# Shaping an antibody against an HPt domain-containing protein

A lone tryptophan sits in the largely helical site considered here, among aliphatic side chains and a scattering of charged ones. The target is an HPt domain-containing protein from Paracoccaceae, and the binder is an antibody Fv.

Target sequence: MNDLSPRGAVLADHPLAPAERLFRKLAGERLDILSTAWVRLESGRQVPEALVEIRSVAHKIAGTAASLGHSALGWHATEVERLCDEGSGRQELQRALRPLISGLADLVED

Starting design: VH: QVQLVQSGAEVKKPGASVKVSCKAFGYTFTEYGMHWVRQAPGQGLEWVGWINPVYGKTNYAQKFQGRVTMTRDTSISTAYMELSRLRSDDTAVYYCARSLTPSTGFDIWGQGTMVTVSS VL: DIQMTQSPSSVSASVGDRVTIACRASESVGAFVNWYQQRPGKAPQLLIYAADILKSGVPSRFSGSGSGTDFTLTINSLQPEDFATYYCQQNTVMSSTFGGGTKLEIK

Predicted starting complex, target first:
């Protein structure tokens, strides 16, 4: 399980191959959600909605990423979710979001 | 304090290659994407490509595919752009610039590196 | 590829004037449009990001608006230091496109 490549080199007949492909396909949508939420935090507009979306995306990534060969994303998502649950401030949350955003950007495909 | 410092001007002949460096100061290099933008004399801004400094993934504008290579060395907080098979219309100022997300723009730019390609 | 069509290509104006620069994307880009100022011989400087958010330190006479395909940069009460070239930009993690630029000249 944990030896699945983060570069997406999953054998076609591996039991987790369909889930890993879906995870990578969702990366673009999740990046767009987090980028929009970032702007909401920066501007102070619709902040409660932004926090709900950030937590939801982080929760989904934290729950699946490591088993699909994306352990670093899983770590970053877990930290973001924790900060959301603790009611942490905007700057601390944005600092935690940076590596999660960067990792999702790495996965985005045409 | 936050700044990007680029290597010096280059004069090249057609067919040669050039490698421009961009060193980051005052921030965590791996937290921001690095972009390269060029500007021919009297012309507008043209995006060349981007590198994710954590993972090394690159995306290049289609017109540069096959001629540009972007790399980085995280141990010295430095990004590189190499352009090969140079021709006279590659004469331009080449800028590096950082961004965090699609929505934050390019907030810090290097001073620019003039690359002149002439016979 | 997304094209960014910027208009006008140049504008002549006086100190104190209100100037409006337009930018149209060939397809919807949401709010992911940025505006830059470039003075001769200098690197561009970010003015506005996410269509309408001023970068810290940018004077309040600058404003941006728009979403989807149509975007506007407005300068209220033009100052001598505002005579420069302005660029719009759409930016994604996959690619970026700049408008052709608008040269703002003193009348």
């Amino acid at each position: 399980m944990n030896d699945l490549s983060p570069r997406g080199a999953v054998l076609a007949d591996h039991p987790l191959a369909p889930a890993e492909r879906l995870f990578r396909k969702l990366a673009g949508e999740r990046l767009d959600i987090l980028s929009t939420a970032w702007v909401r935090l920066e501007s102070g507009r619709q902040v409660p909605e932004a926090l709900v979306e950030i937590r939801s995306v982080a929760h989904k990534i934290a729950g699946t990423a490591a088993s699909l060969g994306h352990s670093a994303l899983g770590w970053h998502a877990t930290e973001v979710e924790r900060l959301c649950d603790e009611g942490s401030g905007r700057q601390e949350l944005q600092r935690a979001l940076r590596p999660l955003i960067s990792g999702l950007a790495d996965l985005v495909e045409d | 304090q936050v700044q990007l410092v680029q290597s010096g001007a280059e004069v090249k002949k057609p067919g040669a290659s050039v490698k421009v460096s961009c060193k980051a100061f005052g921030y965590t290099f791996t937290e921001y994407g690095m972009h390269w933008v060029r500007q021919a004399p009297g012309q507008g801004l043209e995006w060349v490509g981007w590198i994710n400094p954590v993972y090394g993934k690159t995306n290049y504008a289609q017109k540069f595919q096959g001629r540009v290579t972007m790399t980085r060395d995280t141990s010295i907080s430095t990004a590189y752009m190499e352009l090969s098979r140079l021709r006279s219309d590659d004469t331009a100022v080449y800028y590096c610039a950082r961004s965090l997300t699609p929505s934050t723009g390019f907030d810090i730019w290097g001073q620019g590196t003039m690359v002149t390609v002439s016979s | 590829d997304i094209q960014m069509t910027q208009s006008p290509s140049s504008v002549s104006a006086s100190v104190g004037d209100r100037v409006t620069i337009a930018c149209r994307a060939s397809e919807s880009v949401g709010a992911f449009v940025n505006w830059y100022q470039q003075r001769p011989g200098k690197a561009p400087q970010l003015l506005i990001y996410a269509a309408d958010i001023l970068k810290s330190g940018v004077p309040s006479r600058f404003s941006g608006s728009g979403s989807g395909t149509d975007f506007t940069l407005t300068i209220n009460s033009l100052q001598p230091e505002d005579f420069a070239t302005y660029y719009c930009q759409q930016n994604t993690v996959m690619s970026s496109t700049f408008g052709g630029g608008t040269k703002l000249e003193i009348k």

Numbering is sequential along each chain and follows no antibody scheme. Binder residues are marked VH or VL, and unmarked residues belong to the target. All structures and outcomes come from predictions of the interface, and none has been checked by experiment. Each trial modifies the current lead, the best design so far, and is compared with it.

## Trial 1: VH Y55L

VH Tyr55, in CDR-H2, rests against Gly103 and Asp106. With leucine there, the design is far less likely to bind, by the model. No reliable pose emerges to explain why, though a purely aliphatic side chain may be a poor neighbour for the aspartate. Tyrosine stays.

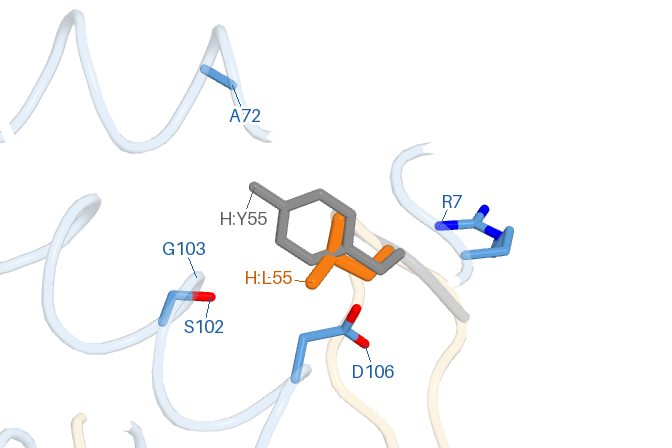
VH Y55L, with the old side chain in gray, the new one in orange, and target residues including Ser102, Gly103 and Asp106 in blue. The close-ups each come from a single predicted structure, whose polar contacts are dashed; a bond that most other predictions lack is treated as absent in the text.

## Trial 2: VL M94R

Arginine replaces VL Met94 of CDR-L3, which touches Val108 and Asp110. The variant is expected to be a stronger binder and becomes the current lead. VL Arg94 keeps the Val108 contact and hydrogen-bonds to the backbone of Glu109. A long, positive donor plausibly suits this acidic tail better than methionine does.

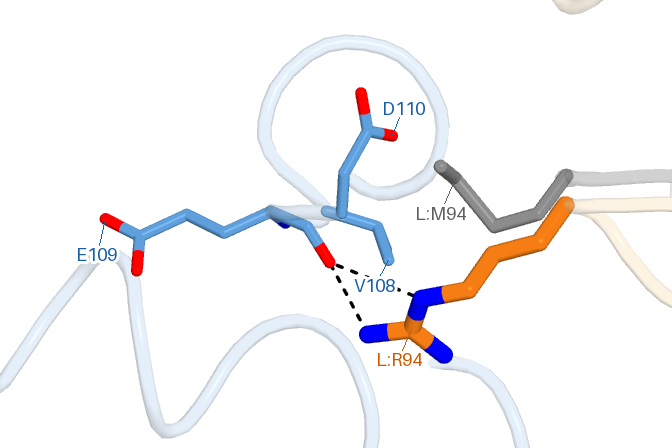
VL M94R beside Val108, Glu109 and Asp110.

## Trial 3: VH Y32F

VH Tyr32, in CDR-H1, lies against Arg98 and hydrogen-bonds to it. Removing its hydroxyl makes the design less likely to bind, by the model, so the mutation is dropped. Phenylalanine still touches Arg98 but cannot make the bond. That loss may outweigh a new hydrogen bond from VH Ser103 to Ser35.

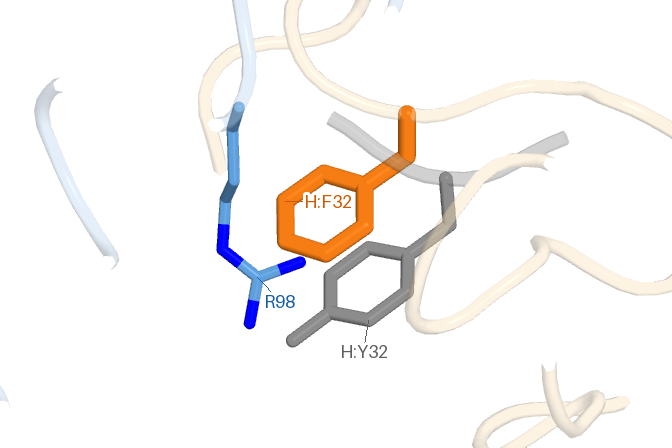
VH Y32F next to Arg98.

## Trial 4: VH Y55S

Serine replaces the VH Tyr55 ring that covers Gly103 and Asp106. A stronger binder is expected, and this becomes the current lead. VH Ser55 and VH Asn52 both gain hydrogen bonds to Asp106, and the VH Glu31 backbone gains one to Arg98. These polar links seem to compensate for what is lost: the bond from VH Lys57 to the Val108 backbone, and the contacts of VL Phe32 with Ser35 and VL Ala50 with Val39.

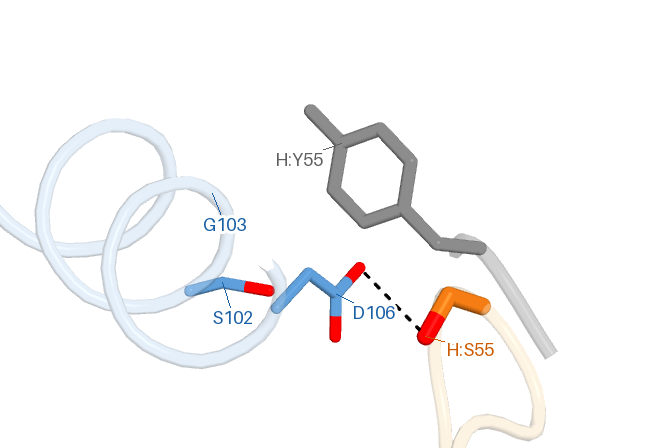
VH Y55S with Ser102, Gly103 and Asp106.

## Trial 5: VH T104A

VH Thr104, in CDR-H3, leans on Val39. Trimmed to alanine, it gives what is expected to be a weaker binder, so threonine is retained. Alanine makes no lasting contact, probably because it is too short. VH Pro102 also leaves Ala105, and the VH Glu31 backbone loses its bond to Arg98.

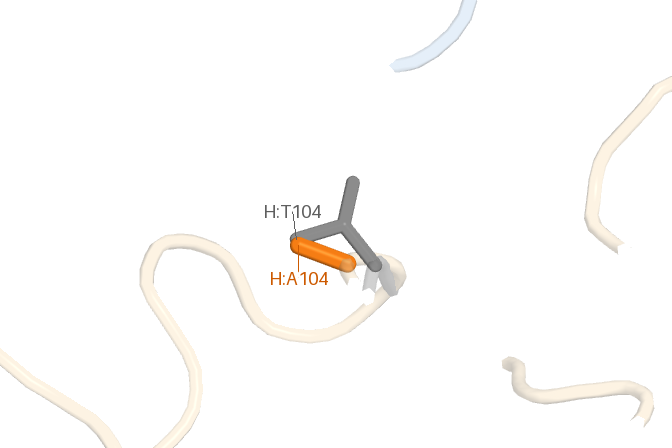
A close view of VH T104A.

## Trial 6: VH S55L/T101S

Leucine replaces VH Ser55, which bonds to Asp106, while serine replaces VH Thr101, a CDR-H3 residue touching Trp38. By the model, this variant is far less likely to bind, and it is set aside. It cannot be placed confidently on the target. Trial 1 makes leucine a suspect, but the two effects cannot be separated.

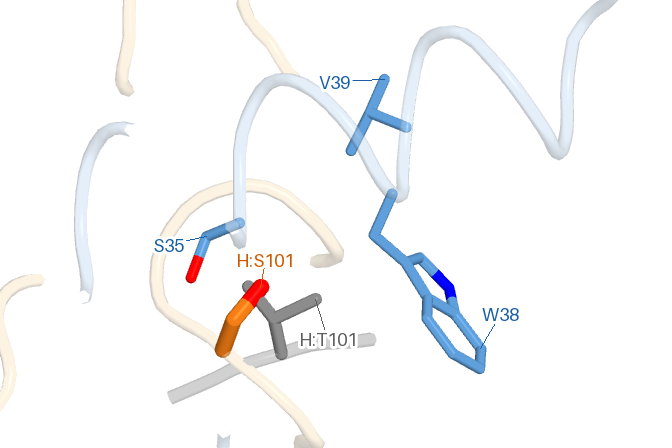
VH T101S near Ser35, Trp38 and Val39.

## Trial 7: VL Y49R

The framework residue VL Tyr49 contacts Val39. Its arginine variant is expected to be a weaker binder and is not kept. Arginine holds Val39 and adds a salt bridge to Glu42, but the VH contacts shift: VH Thr101 trades Trp38 for Ile101, VH Pro102 leaves Ile101, and the VH Glu31 backbone releases Arg98. The disturbance apparently costs more than the salt bridge returns.

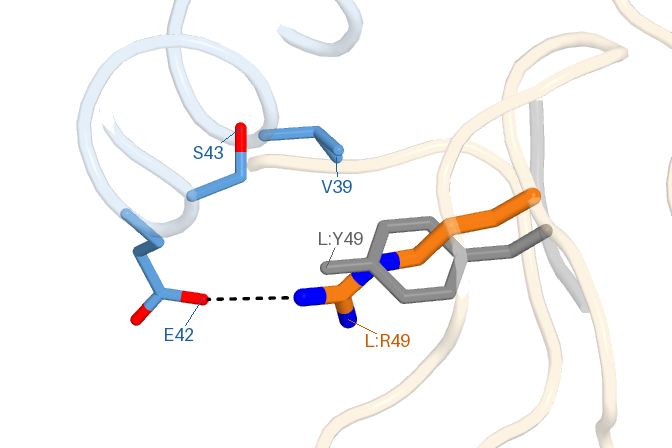
VL Y49R with Val39, Glu42 and Ser43.

## Trial 8: VL I53K

VL Ile53, in CDR-L2, sits against Val39 and Ser43. Lysine here is expected to make a much weaker binder, and isoleucine stays. With no dependable pose to inspect, one can only suppose that a charged side chain fits badly against the nonpolar valine.

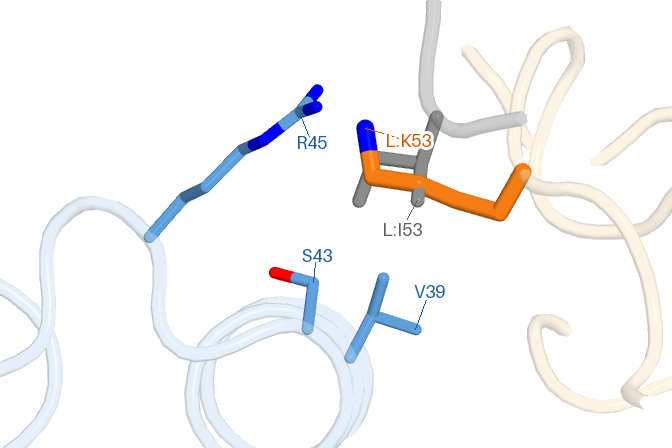
VL I53K near Val39, Ser43 and Arg45.

## Trial 9: VH S55N

Asparagine takes the place of VH Ser55, the hydrogen-bond partner of Asp106. The design becomes far less likely to bind, by the model, and the current lead stands. No convincing pose is available to explain this. Since asparagine can also donate hydrogen bonds, that ability alone does not seem sufficient here.

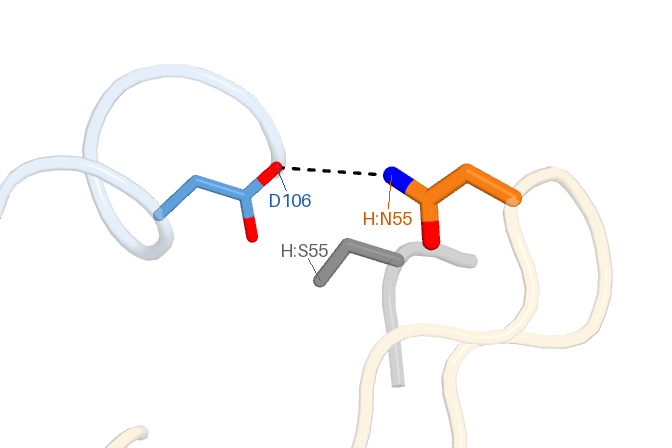
VH S55N beside Asp106.

## Trial 10: VH Y32F

VH Tyr32 still touches and bonds to Arg98, and phenylalanine is now tried with VH Ser55 present. This time the variant is about as likely to bind as the current lead, by the model, and is not adopted. The hydroxyl's bond again disappears, while VH Lys57 gains one to the Asp106 backbone. Perhaps the VH Glu31 backbone bond to Arg98, acquired in trial 4, makes the hydroxyl dispensable.

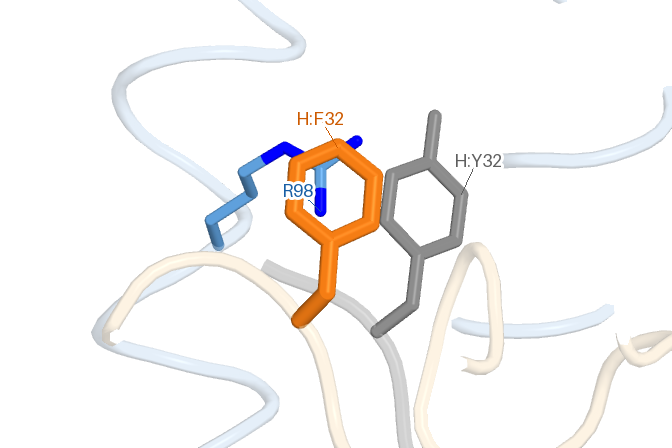
VH Y32F and the target's Arg98.

## Trial 11: VH S55D/T101A

Aspartate replaces VH Ser55 opposite Asp106, and alanine replaces VH Thr101 against Trp38. A far weaker binder is expected, and neither mutation is carried forward. The pose is too uncertain to read. Repulsion between the aspartates and lost packing on the tryptophan are both plausible causes.

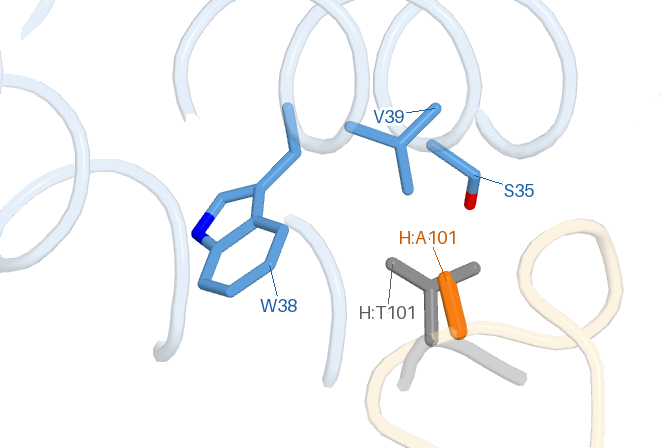
VH T101A with Ser35, Trp38 and Val39.

## Trial 12: VH P102T

VH Pro102, in CDR-H3, meets a hydrophobic patch formed by Leu31, Ile101 and Ala105. Threonine leaves the expected binding strength about the same, so proline remains. The new residue touches only Ala105, which suggests that proline's broader contact adds little.

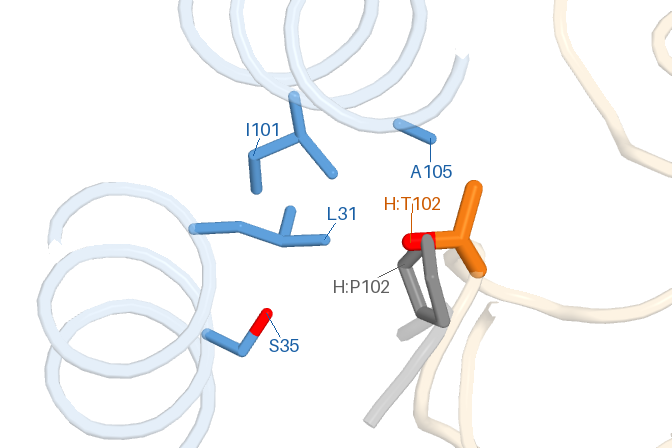
VH P102T among Leu31, Ser35, Ile101 and Ala105.

## Trial 13: VH G33F

VH Gly33, in CDR-H1, has no persistent contact with the target. With phenylalanine, the design is far more likely to bind, by the model, and takes over as the current lead. The ring settles on Ile101 and Ala105, displacing VH Pro102 from both, and VH Thr101 moves from Trp38 to Ile101. VH Lys57 regains the Val108 backbone, and VL Phe32 regains Ser35. The likely benefit is burial of nonpolar surface that glycine cannot reach.

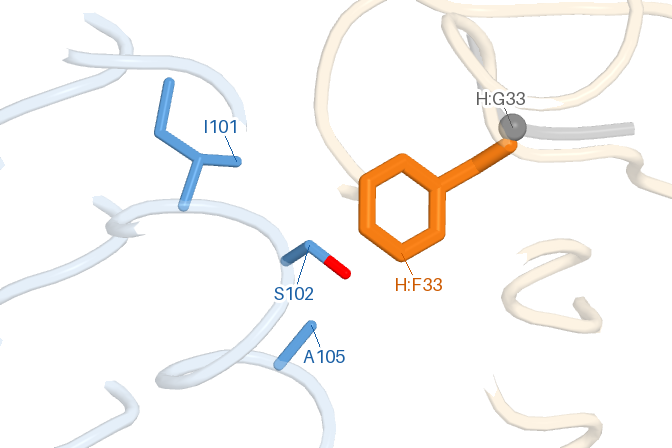
VH G33F with Ile101, Ser102 and Ala105.

## Trial 14: VH L100Y

Tyrosine replaces VH Leu100, which lies against Trp38 from CDR-H3. The variant is expected to be neither stronger nor weaker to any clear degree, and leucine stays. Tyrosine keeps Trp38, reaches Ile101 and bonds to Arg98 through its backbone. Elsewhere, VH Thr104 meets Val39 and VL Asp52 forms a salt bridge with Arg40, while VH Glu31 stops packing against Arg98. Extra contacts need not improve a prediction, and these do not explain the tie.

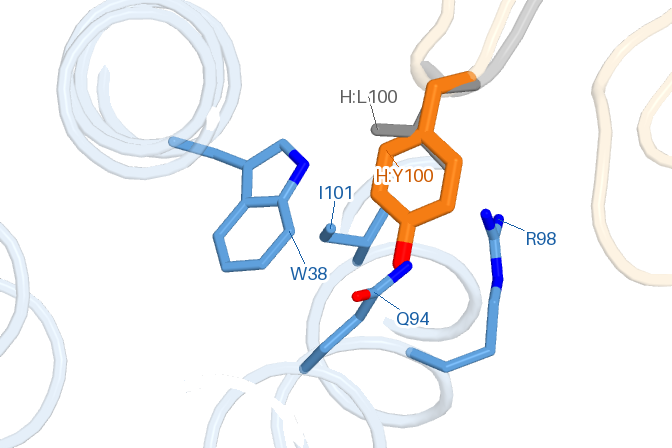
VH L100Y near Trp38, Gln94, Arg98 and Ile101.

## Trial 15: VH T104S

In the current lead, VH Thr104 only grazes Ser35 and Val39. Serine makes binding about equally likely, by the model, and is not kept. It just brushes Val39, so the missing methyl probably matters little in this setting. Other shifts may cancel: VH Thr101 gains Trp38 and the VL Asp52 backbone bonds to Arg45, while VL Phe32 leaves Ser35 and VL Ile53 leaves Ser43.

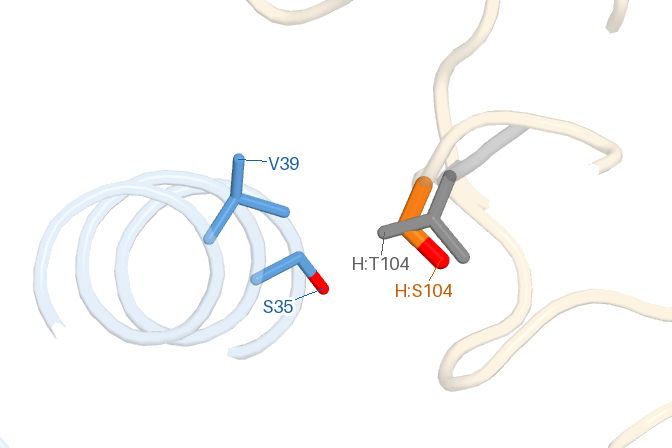
VH T104S beside Ser35 and Val39.

## Trial 16: VL F32L/T92R

Leucine replaces VL Phe32 of CDR-L1, which rests on Ser35 and Thr36, and arginine replaces VL Thr92 of CDR-L3, which scarcely reaches Asp32. Together they are expected to give a stronger binder, which becomes the current lead. Both new side chains pack against Asp32, as does VH Ser103, which gives up its bond to Ser35. VH Thr101 recovers Trp38, and VH Thr104 closes on Val39. A positive charge near Asp32 may help, but no salt bridge is seen, and neither mutation can be credited alone.

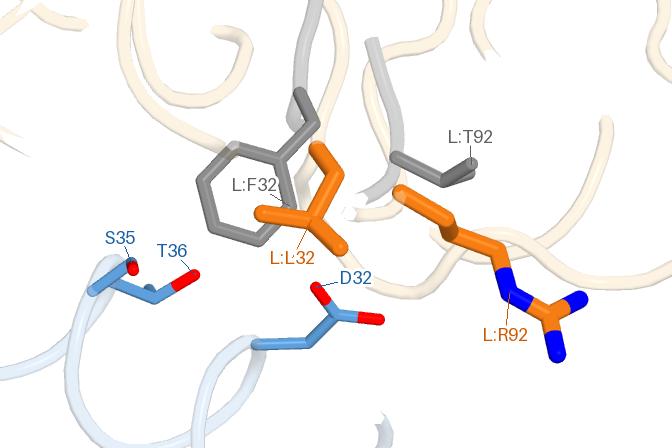
VL F32L/T92R with the target's Asp32, Ser35 and Thr36.

## Trial 17: VH S55H

Histidine replaces VH Ser55, still bonded to Asp106. Expected binding strength is essentially unchanged, and serine is retained. Histidine preserves the hydrogen bond, so small size does not appear essential. Precise geometry may be what separates it from asparagine, although the two are tried in different backgrounds.

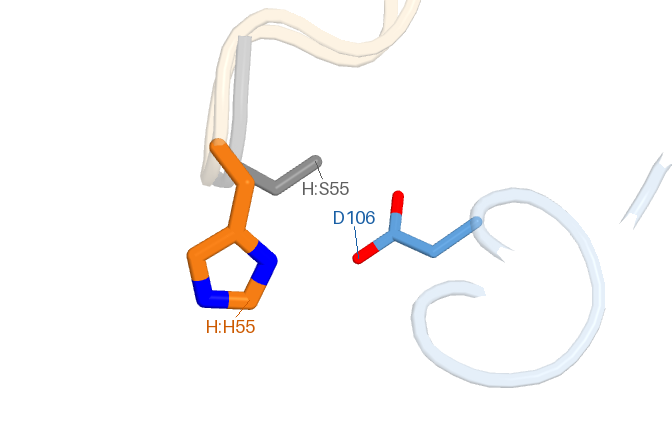
VH S55H next to Asp106.

## The final design: VH G33F/Y55S and VL F32L/T92R/M94R

The design from trial 16 is the best overall. Its predicted interface is confident, and it is expected to be a far stronger binder than the start.

Final sequence: VH: QVQLVQSGAEVKKPGASVKVSCKAFGYTFTEYFMHWVRQAPGQGLEWVGWINPVSGKTNYAQKFQGRVTMTRDTSISTAYMELSRLRSDDTAVYYCARSLTPSTGFDIWGQGTMVTVSS VL: DIQMTQSPSSVSASVGDRVTIACRASESVGALVNWYQQRPGKAPQLLIYAADILKSGVPSRFSGSGSGTDFTLTINSLQPEDFATYYCQQNRVRSSTFGGGTKLEIK

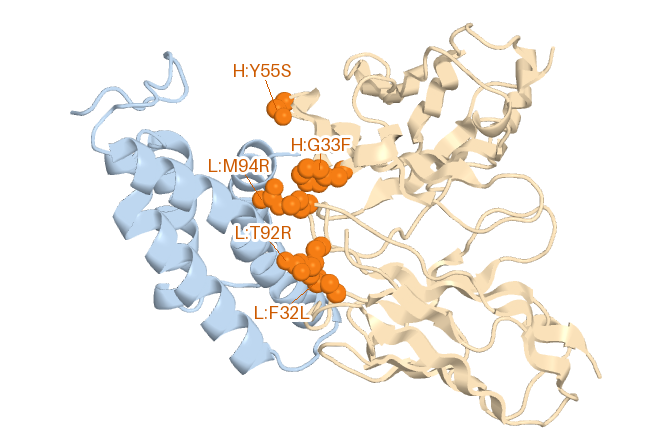
The whole final complex, with the target in pale blue, the binder in pale orange, and side chains that differ from the start as orange spheres.

## What this target wants from a binder

The predictions favor nonpolar cover for the middle of the site. An aromatic ring at VH 33, over Ile101 and Ala105, brings the largest gain. Alongside it, VH Leu100 and VH Thr101 cover Trp38, while VH Thr104, VL Tyr49 and VL Ile53 surround Val39. CDR-H3 allows some freedom, accepting tyrosine at VH 100, threonine at VH 102 or serine at VH 104.

Around that core, the predictions favor well-placed polar partners. Serine or histidine at VH 55 bonds to Asp106, CDR-H1 engages Arg98, and arginine at VL 94 holds the acidic tail. VL Leu32 and VL Arg92 are favored as a pair beside Asp32.

The predictions argue against leucine or asparagine at VH 55, and against the pairs VH S55L/T101S and VH S55D/T101A. Near Val39, they disfavor alanine at VH 104, lysine at VL 53 and arginine at VL 49, even though that arginine gains a salt bridge.